Edits to a minibinder against an ABC transporter domain-containing protein

Target sequence: MVFQGFNLLSRRTVYGNVALPLEIAGVAKAEIPARVERLLALVGLEHLRDRYPSQISGGQKQRVGIARALANNPDVLLSDEATSALDPETTHNILALLRDINRKTGVTVVMITHQMEVVRERA

Starting binder sequence: EPHKAVNASMDEKGPQFIVIRVSSKEDIRLGMEQLKIIYRRYARKAKTKAQLDLVRRTIKLGWDTLLRLLNQ

Structure prediction before any mutation:
Amino acid sequence: MVFQGFNLLSRRTVYGNVALPLEIAGVAKAEIPARVERLLALVGLEHLRDRYPSQISGGQKQRVGIARALANNPDVLLSDEATSALDPETTHNILALLRDINRKTGVTVVMITHQMEVVRERA
Amino acid sequence: EPHKAVNASMDEKGPQFIVIRVSSKEDIRLGMEQLKIIYRRYARKAKTKAQLDLVRRTIKLGWDTLLRLLNQ
């Protein structure tokens, strides 16, 4: 589940934000690093794992939110692009990421958008 | 195949990529109907309360977003 405007925890690193749903779900502490690393790789943020939300771009924050939403293997991932504060190029890149995630993981993606160009692209 | 992808998502089994356009009030209302269908499908498939709660929360947030846009 991904929300535009959903706030990352400023006192946690990128890694810590993605780990939080696993911690809450009671995933064994020894398993969490490998699962978070796979999620960060999926969204292209391995190199930023130790950064804090204040140190990354809006598009990178969105990718952290996507990784966090995927942490507990949801059946449905929601992306609200209609109320997003992101610029068109960043929004396009998030679309491409979401299509890749849908293909690789099989998660159902629901994308809310103003843009007709998104509709023209193949799922 | 944007219209085909939307139609396939409503009638097909398995994982889907569903685009809800919000360019008109009619589009928003159609999107809200799509959210109901997605909710019914995945709420029925949920095997635990945690899975059901996640589906419910996900759909409610999409619903609240669309409802807010409809009332603009």

The site on the target comprised a strand and its continuation (Thr108 to His114), a neighbouring segment (Pro74 to Asp80) and a helix (Leu95 to Arg103). The binder's second strand paired with the first of these and set Phe17 against the helix, while its two helices covered target Val76 and Ile112. All structures and binding effects described here were predicted by computation, not measured. Each mutant was made from, and compared with, the best design up to that point, termed the parent.

1. Tyrosine in place of Ile18, phenylalanine in place of Arg57 and valine in place of Leu66 were predicted to be strongly deleterious. In the parent, strand residue Ile18 made backbone hydrogen bonds to target Val109 and Met111, and second-helix residues Arg57 and Leu66 touched target Met1 and Ile112, respectively. The mutant could not be placed reliably, so the cause remained unclear.

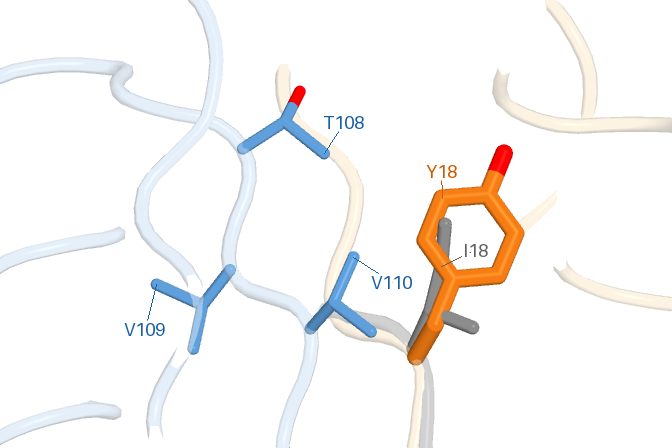
Tyrosine in place of binder Ile18 near target Thr108 to Val110, with the old side chain gray, the new one orange and target residues blue. Dashes in these pictures mark polar contacts in a single prediction; the discussion ignores those that don't recur across predictions.

2. With methionine in place of Leu66 and histidine in place of Arg68, both in the second helix, the mutant ranked far lower. Leu66 had rested on target Ile112, whereas Arg68 had no persistent partner. Flexible methionine may have fitted less well than branched leucine, but no dependable binding mode emerged to test this.

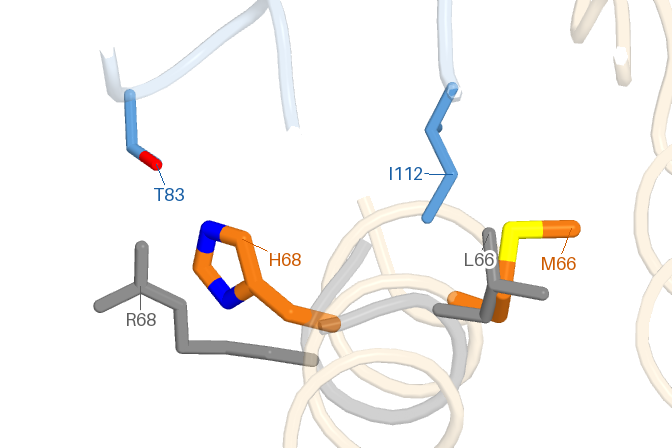
Methionine and histidine in place of binder Leu66 and Arg68, with target Thr83 and Ile112.

3. Leucine in place of Gln16, phenylalanine in place of Leu35 and methionine in place of Thr58 were predicted to destabilize the complex severely. The backbone of Gln16 had bonded to target Asn102, Thr108 and Val109. First-helix Leu35 had grazed target Val110, and second-helix Thr58 had contacted target Val76. Larger helix side chains might have crowded this surface, although the mutant's position was too uncertain to tell.

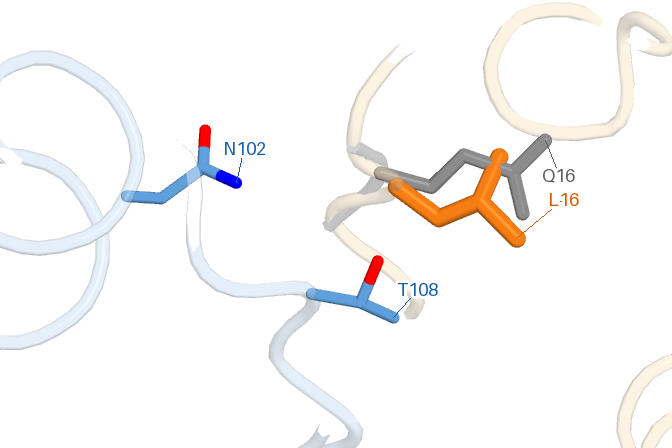
Leucine in place of binder Gln16, with target Asn102 and Thr108.

4. Aspartate in place of Pro2, aspartate in place of Ile20 and serine in place of Arg21 gave a mutant that ranked far lower. It had no credible bound structure. Loop residue Pro2 and strand residue Arg21 had made little or no contact, but Ile20 had lain against target Val110 and Ile112. Burying a charge among these nonpolar side chains was a plausible cause.

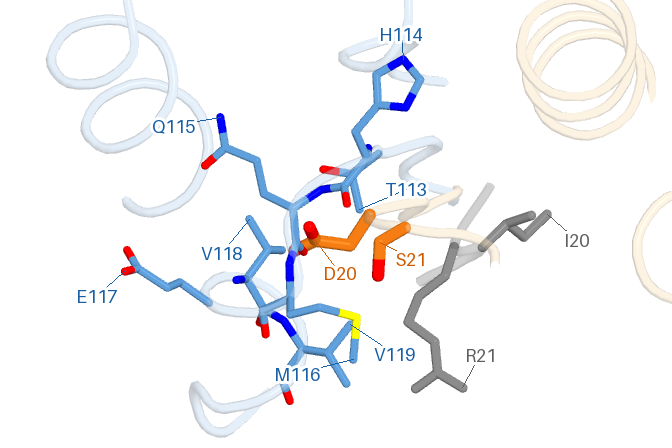
Aspartate and serine in place of binder Ile20 and Arg21, overlaid on the parent's pose beside target Thr113 to Val119.

5. Asparagine in place of Ile18, isoleucine in place of Val22 and tyrosine in place of Arg68 were predicted to be highly deleterious. Ile18 and Val22 had both paired with the target backbone, Val22 also touching target His114, while Arg68 had no lasting contact. Asparagine favors strands less than isoleucine does and may have weakened the pairing, but the modelled complex was unreliable.

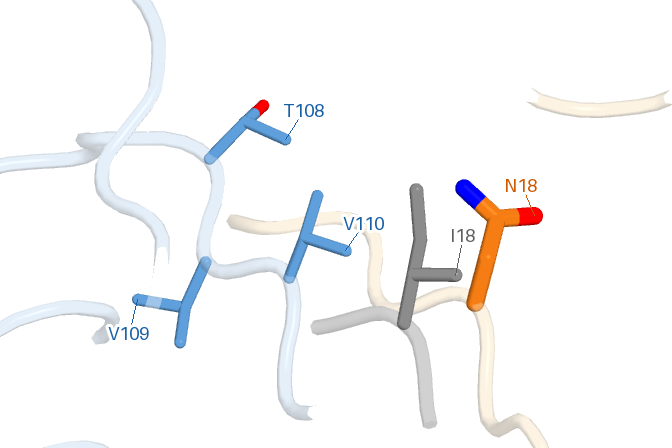
Asparagine in place of binder Ile18, overlaid on the parent's pose beside target Thr108 to Val110.

6. Aspartate in place of Lys13 and glutamine in place of Leu54 were predicted to stabilize the complex. Loop position 13 stayed clear of the target. In the second helix, Gln54 kept leucine's contact with target Pro74 and added hydrogen bonds to the backbone of target Asp75 and Val76, while binder Arg57 left target Met1. An amide satisfying exposed backbone groups offered an explanation, though neither edit was tested alone. This mutant became the parent.

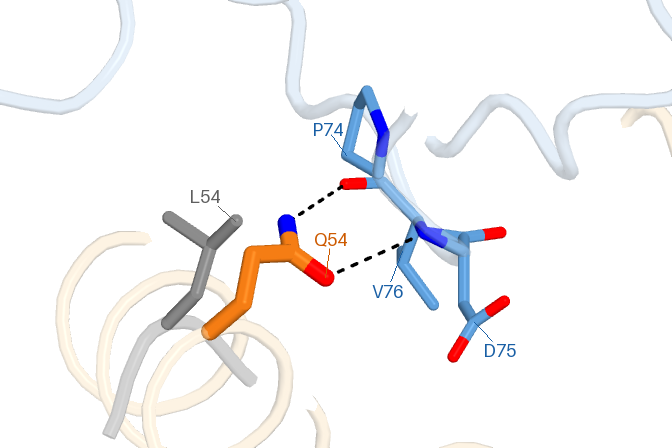
Glutamine in place of binder Leu54, with target Pro74, Asp75 and Val76.

7. The mutant with methionine in place of Arg21 and histidine in place of Thr65 ranked lower. Met21 retained a contact with target Met116 and reached target His114. Second-helix His65 still touched target Ile112 and gained a hydrogen bond to target Asp80. However, binder Ile38 lost its contact with target Val76, Gln54 its bond to that residue, and Thr58 its contact with target Leu78. These losses may have outweighed the gains.

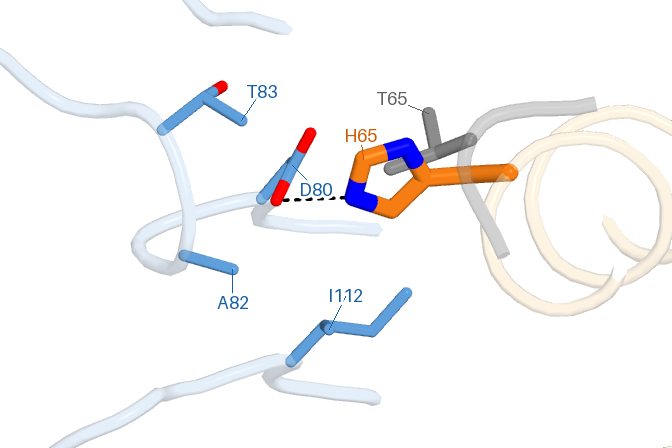
Histidine in place of binder Thr65, with target Asp80, Ala82, Thr83 and Ile112.

8. Glutamate in place of Tyr42 and alanine in place of Gln54 were predicted to be roughly neutral. First-helix Tyr42 had covered target Asp75, Val76 and Thr108 and hydrogen-bonded to the last. Glu42 kept only the Val76 contact and brought a like charge near Asp75, while Ala54 lost glutamine's interactions. The contacts did not explain this tolerance, which cautioned against treating either original side chain as essential. The parent was retained.

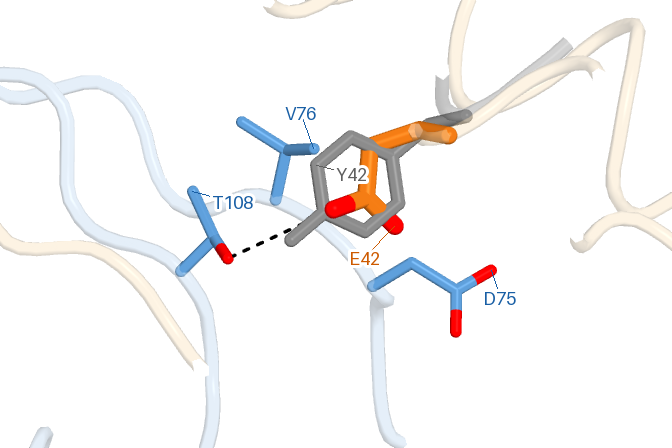
Glutamate in place of binder Tyr42, with target Asp75, Val76 and Thr108.

9. Leucine in place of Ile18, glutamine in place of Leu35 and alanine in place of Leu69 were predicted to destabilize the complex greatly. Leu18 preserved the backbone pairing, Gln35 still grazed target Val110, and second-helix Ala69 lost a marginal contact with target Ala82 and Thr83. Elsewhere, binder Ile20 came away from target Val110 and Ile112, and Ile38 from target Val76. Strand pairing thus seemed insufficient without the surrounding nonpolar packing.

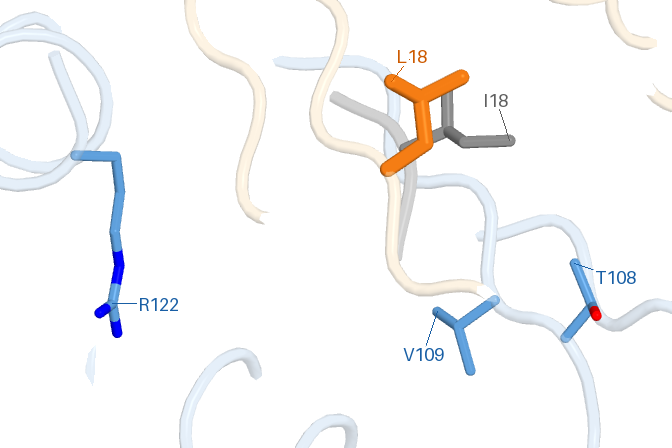
Leucine in place of binder Ile18, with target Thr108, Val109 and Arg122.

10. Tyrosine in place of Phe17, glutamine in place of Arg21 and tryptophan in place of Leu66 left the mutant ranked far lower. Phe17 had occupied a largely nonpolar pocket including target Leu95, Leu98, Val109 and Met111. Arg21 had touched target Met116, and Leu66 target Ile112. A buried hydroxyl or an oversized indole could have been responsible, but no trustworthy arrangement was found.

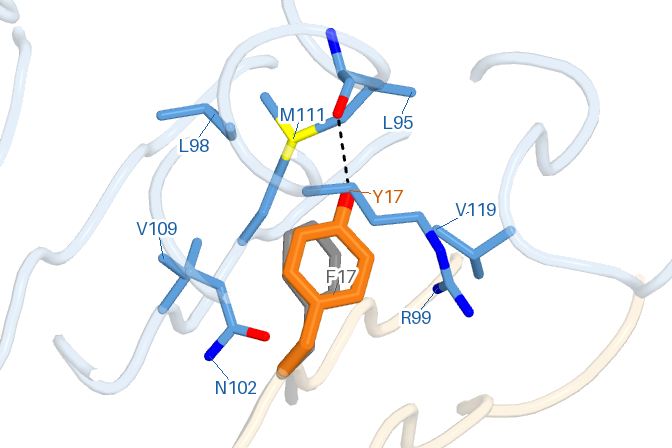
Tyrosine in place of binder Phe17, among target residues including Leu95, Leu98, Val109 and Met111.

11. Asparagine in place of Asp11, serine in place of Pro15 and valine in place of Ile38 were predicted to be beneficial. In the first strand, Asn11 hydrogen-bonded to target Asn102, where aspartate had found no steady partner, perhaps because an amide can donate as well as accept. Ser15 and Val38 kept the existing contacts with target Gly106 and Val76, respectively, and binder Ile18 now met target Val110. The edits, whose contributions were not separated, were all carried into the new parent.

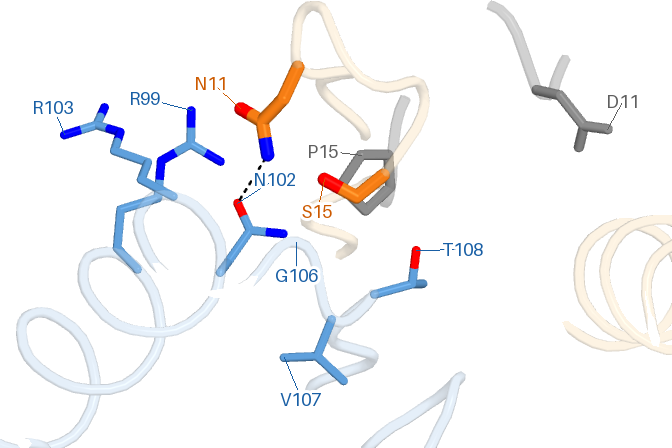
Serine and asparagine in place of binder Pro15 and Asp11, with target Arg99, Asn102, Arg103 and Gly106 to Thr108.

12. With leucine in place of Gln16 and proline in place of Val22, the mutant ranked lower. Leu16 preserved the backbone bonds. Pro22, which lacks an amide hydrogen, kept contact with target Ile112 but lost the pairing with target Thr113 and the contact with His114, possibly fraying the strand's end. The binder also shifted: its Gln54 and Thr58 reached target Thr108, its Ile18 left target Val110, and its Val38 and Tyr42 left target Val76.

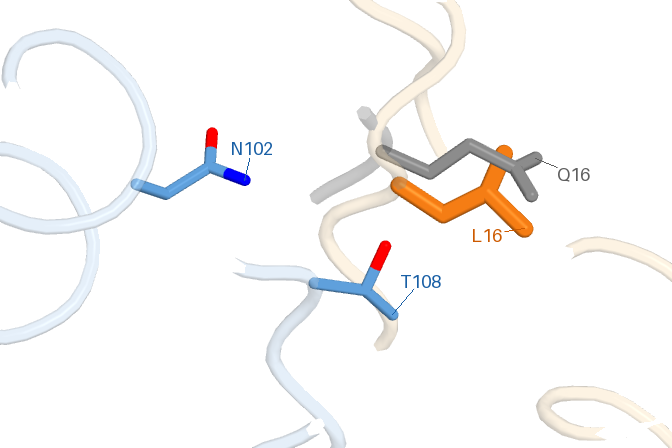
Leucine in place of binder Gln16, with target Asn102 and Thr108.

13. Proline in place of Glu1, asparagine in place of Arg21 and glutamate in place of Ser23 were predicted to have little net effect. Position 1 remained away from the target. Asn21 touched target Met116, where arginine had only brushed target Thr113, and loop residue Glu23 newly skimmed target His114 and Met116. These contacts were probably too peripheral to matter, and the parent was kept.

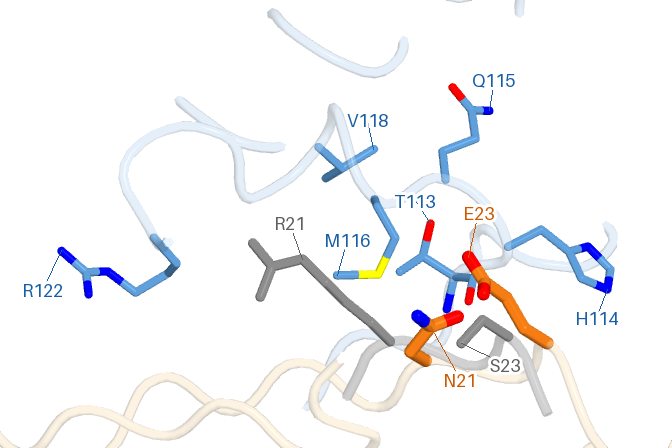
Asparagine and glutamate in place of binder Arg21 and Ser23, with target Thr113 to Met116, Val118 and Arg122.

14. Leucine in place of Gln16, asparagine in place of Arg21 and glutamate in place of Ser23 ranked about level with the parent. Leu16 maintained the backbone bonds, Asn21 hydrogen-bonded to the backbone of target Gln115, and Glu23 lay against target His114 and Met116. The gains at target Thr108 and losses at Val76 and Val110 seen in mutant 12 recurred, and may have balanced the new contacts. No edit was retained.

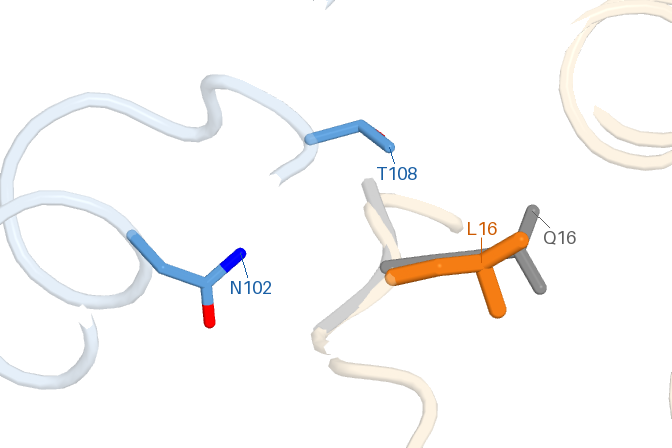
Leucine in place of binder Gln16, beside target Asn102 and Thr108.

15. Leucine in place of Gln16 and asparagine in place of Arg21 were predicted to be about neutral. Leu16 again kept the backbone bonds, Asn21 bonded to target Thr113, and the binder shifted with the same exchange of contacts. Leu16 and that rearrangement therefore appeared tolerable, pointing to Pro22 as the likelier liability in mutant 12. The parent stood.

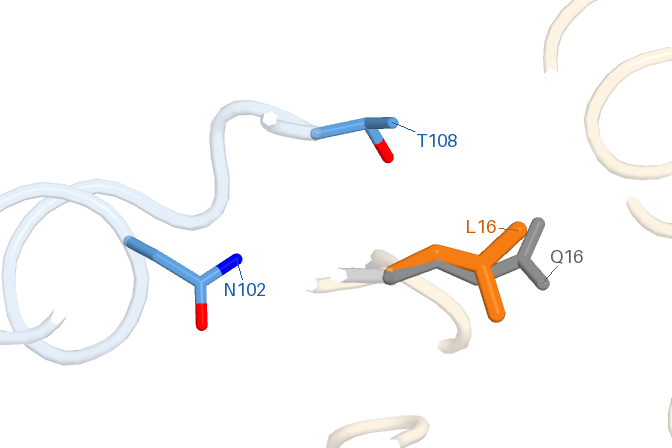
Leucine in place of binder Gln16, near target Asn102 and Thr108.

16. Leucine in place of Ser15, serine in place of Phe17 and glutamine in place of Arg21 were predicted to destabilize the complex substantially. Leu15 lost the contact with target Gly106, and Gln21 made only glancing contacts. Ser17 scarcely reached target Val109 and gave up phenylalanine's packing against target Leu95, Leu98, Arg99 and Asn102. Emptying this pocket was the likeliest cause, though it was not isolated.

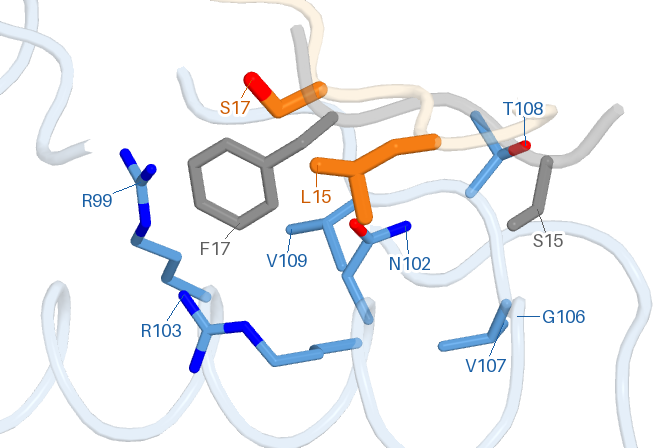
Serine and leucine in place of binder Phe17 and Ser15, with target Arg99, Asn102, Arg103 and Gly106 to Val109.

The best design overall was mutant 11, which ranked higher than the start and had a confidently predicted interface. It carried Asn11, Asp13, Ser15, Val38 and Gln54.

Final binder sequence: EPHKAVNASMNEDGSQFIVIRVSSKEDIRLGMEQLKIVYRRYARKAKTKAQLDQVRRTIKLGWDTLLRLLNQ

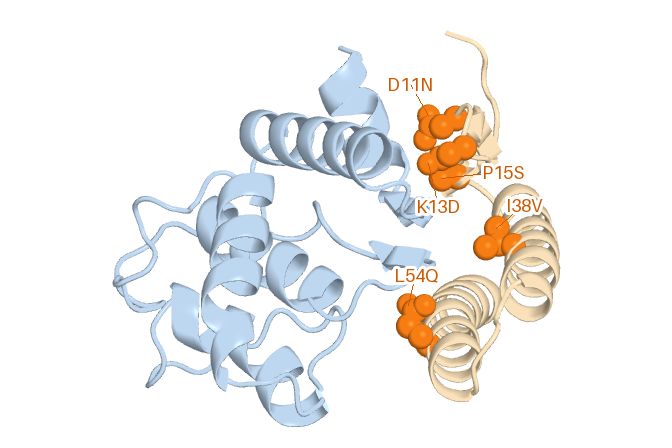
The final complex, with the target pale blue, the binder pale orange and side chains differing from the start as orange spheres.

The predictions favored a binder strand paired with target Val109, Met111 and Thr113 through positions 16, 18, 20 and 22, with phenylalanine at 17 filling the pocket beside target Leu95 and Leu98. They favored branched nonpolar side chains at binder 18, 20, 22 and 66 over target Val110 and Ile112, and compact ones at 38 and 58 over target Val76. Amides at binder 11 and 54, facing target Asn102 and the backbone of Asp75 and Val76, accompanied the improvements, although Gln54 was not shown to be necessary. Binder positions 16, 21, 23 and 42 tolerated some change. Subject to the caveat that edits were always combined, the predictions argued against replacing Phe17, Ile18 or Leu66, placing a charge at 20 or proline at 22, and gaining peripheral hydrogen bonds at the expense of central nonpolar packing.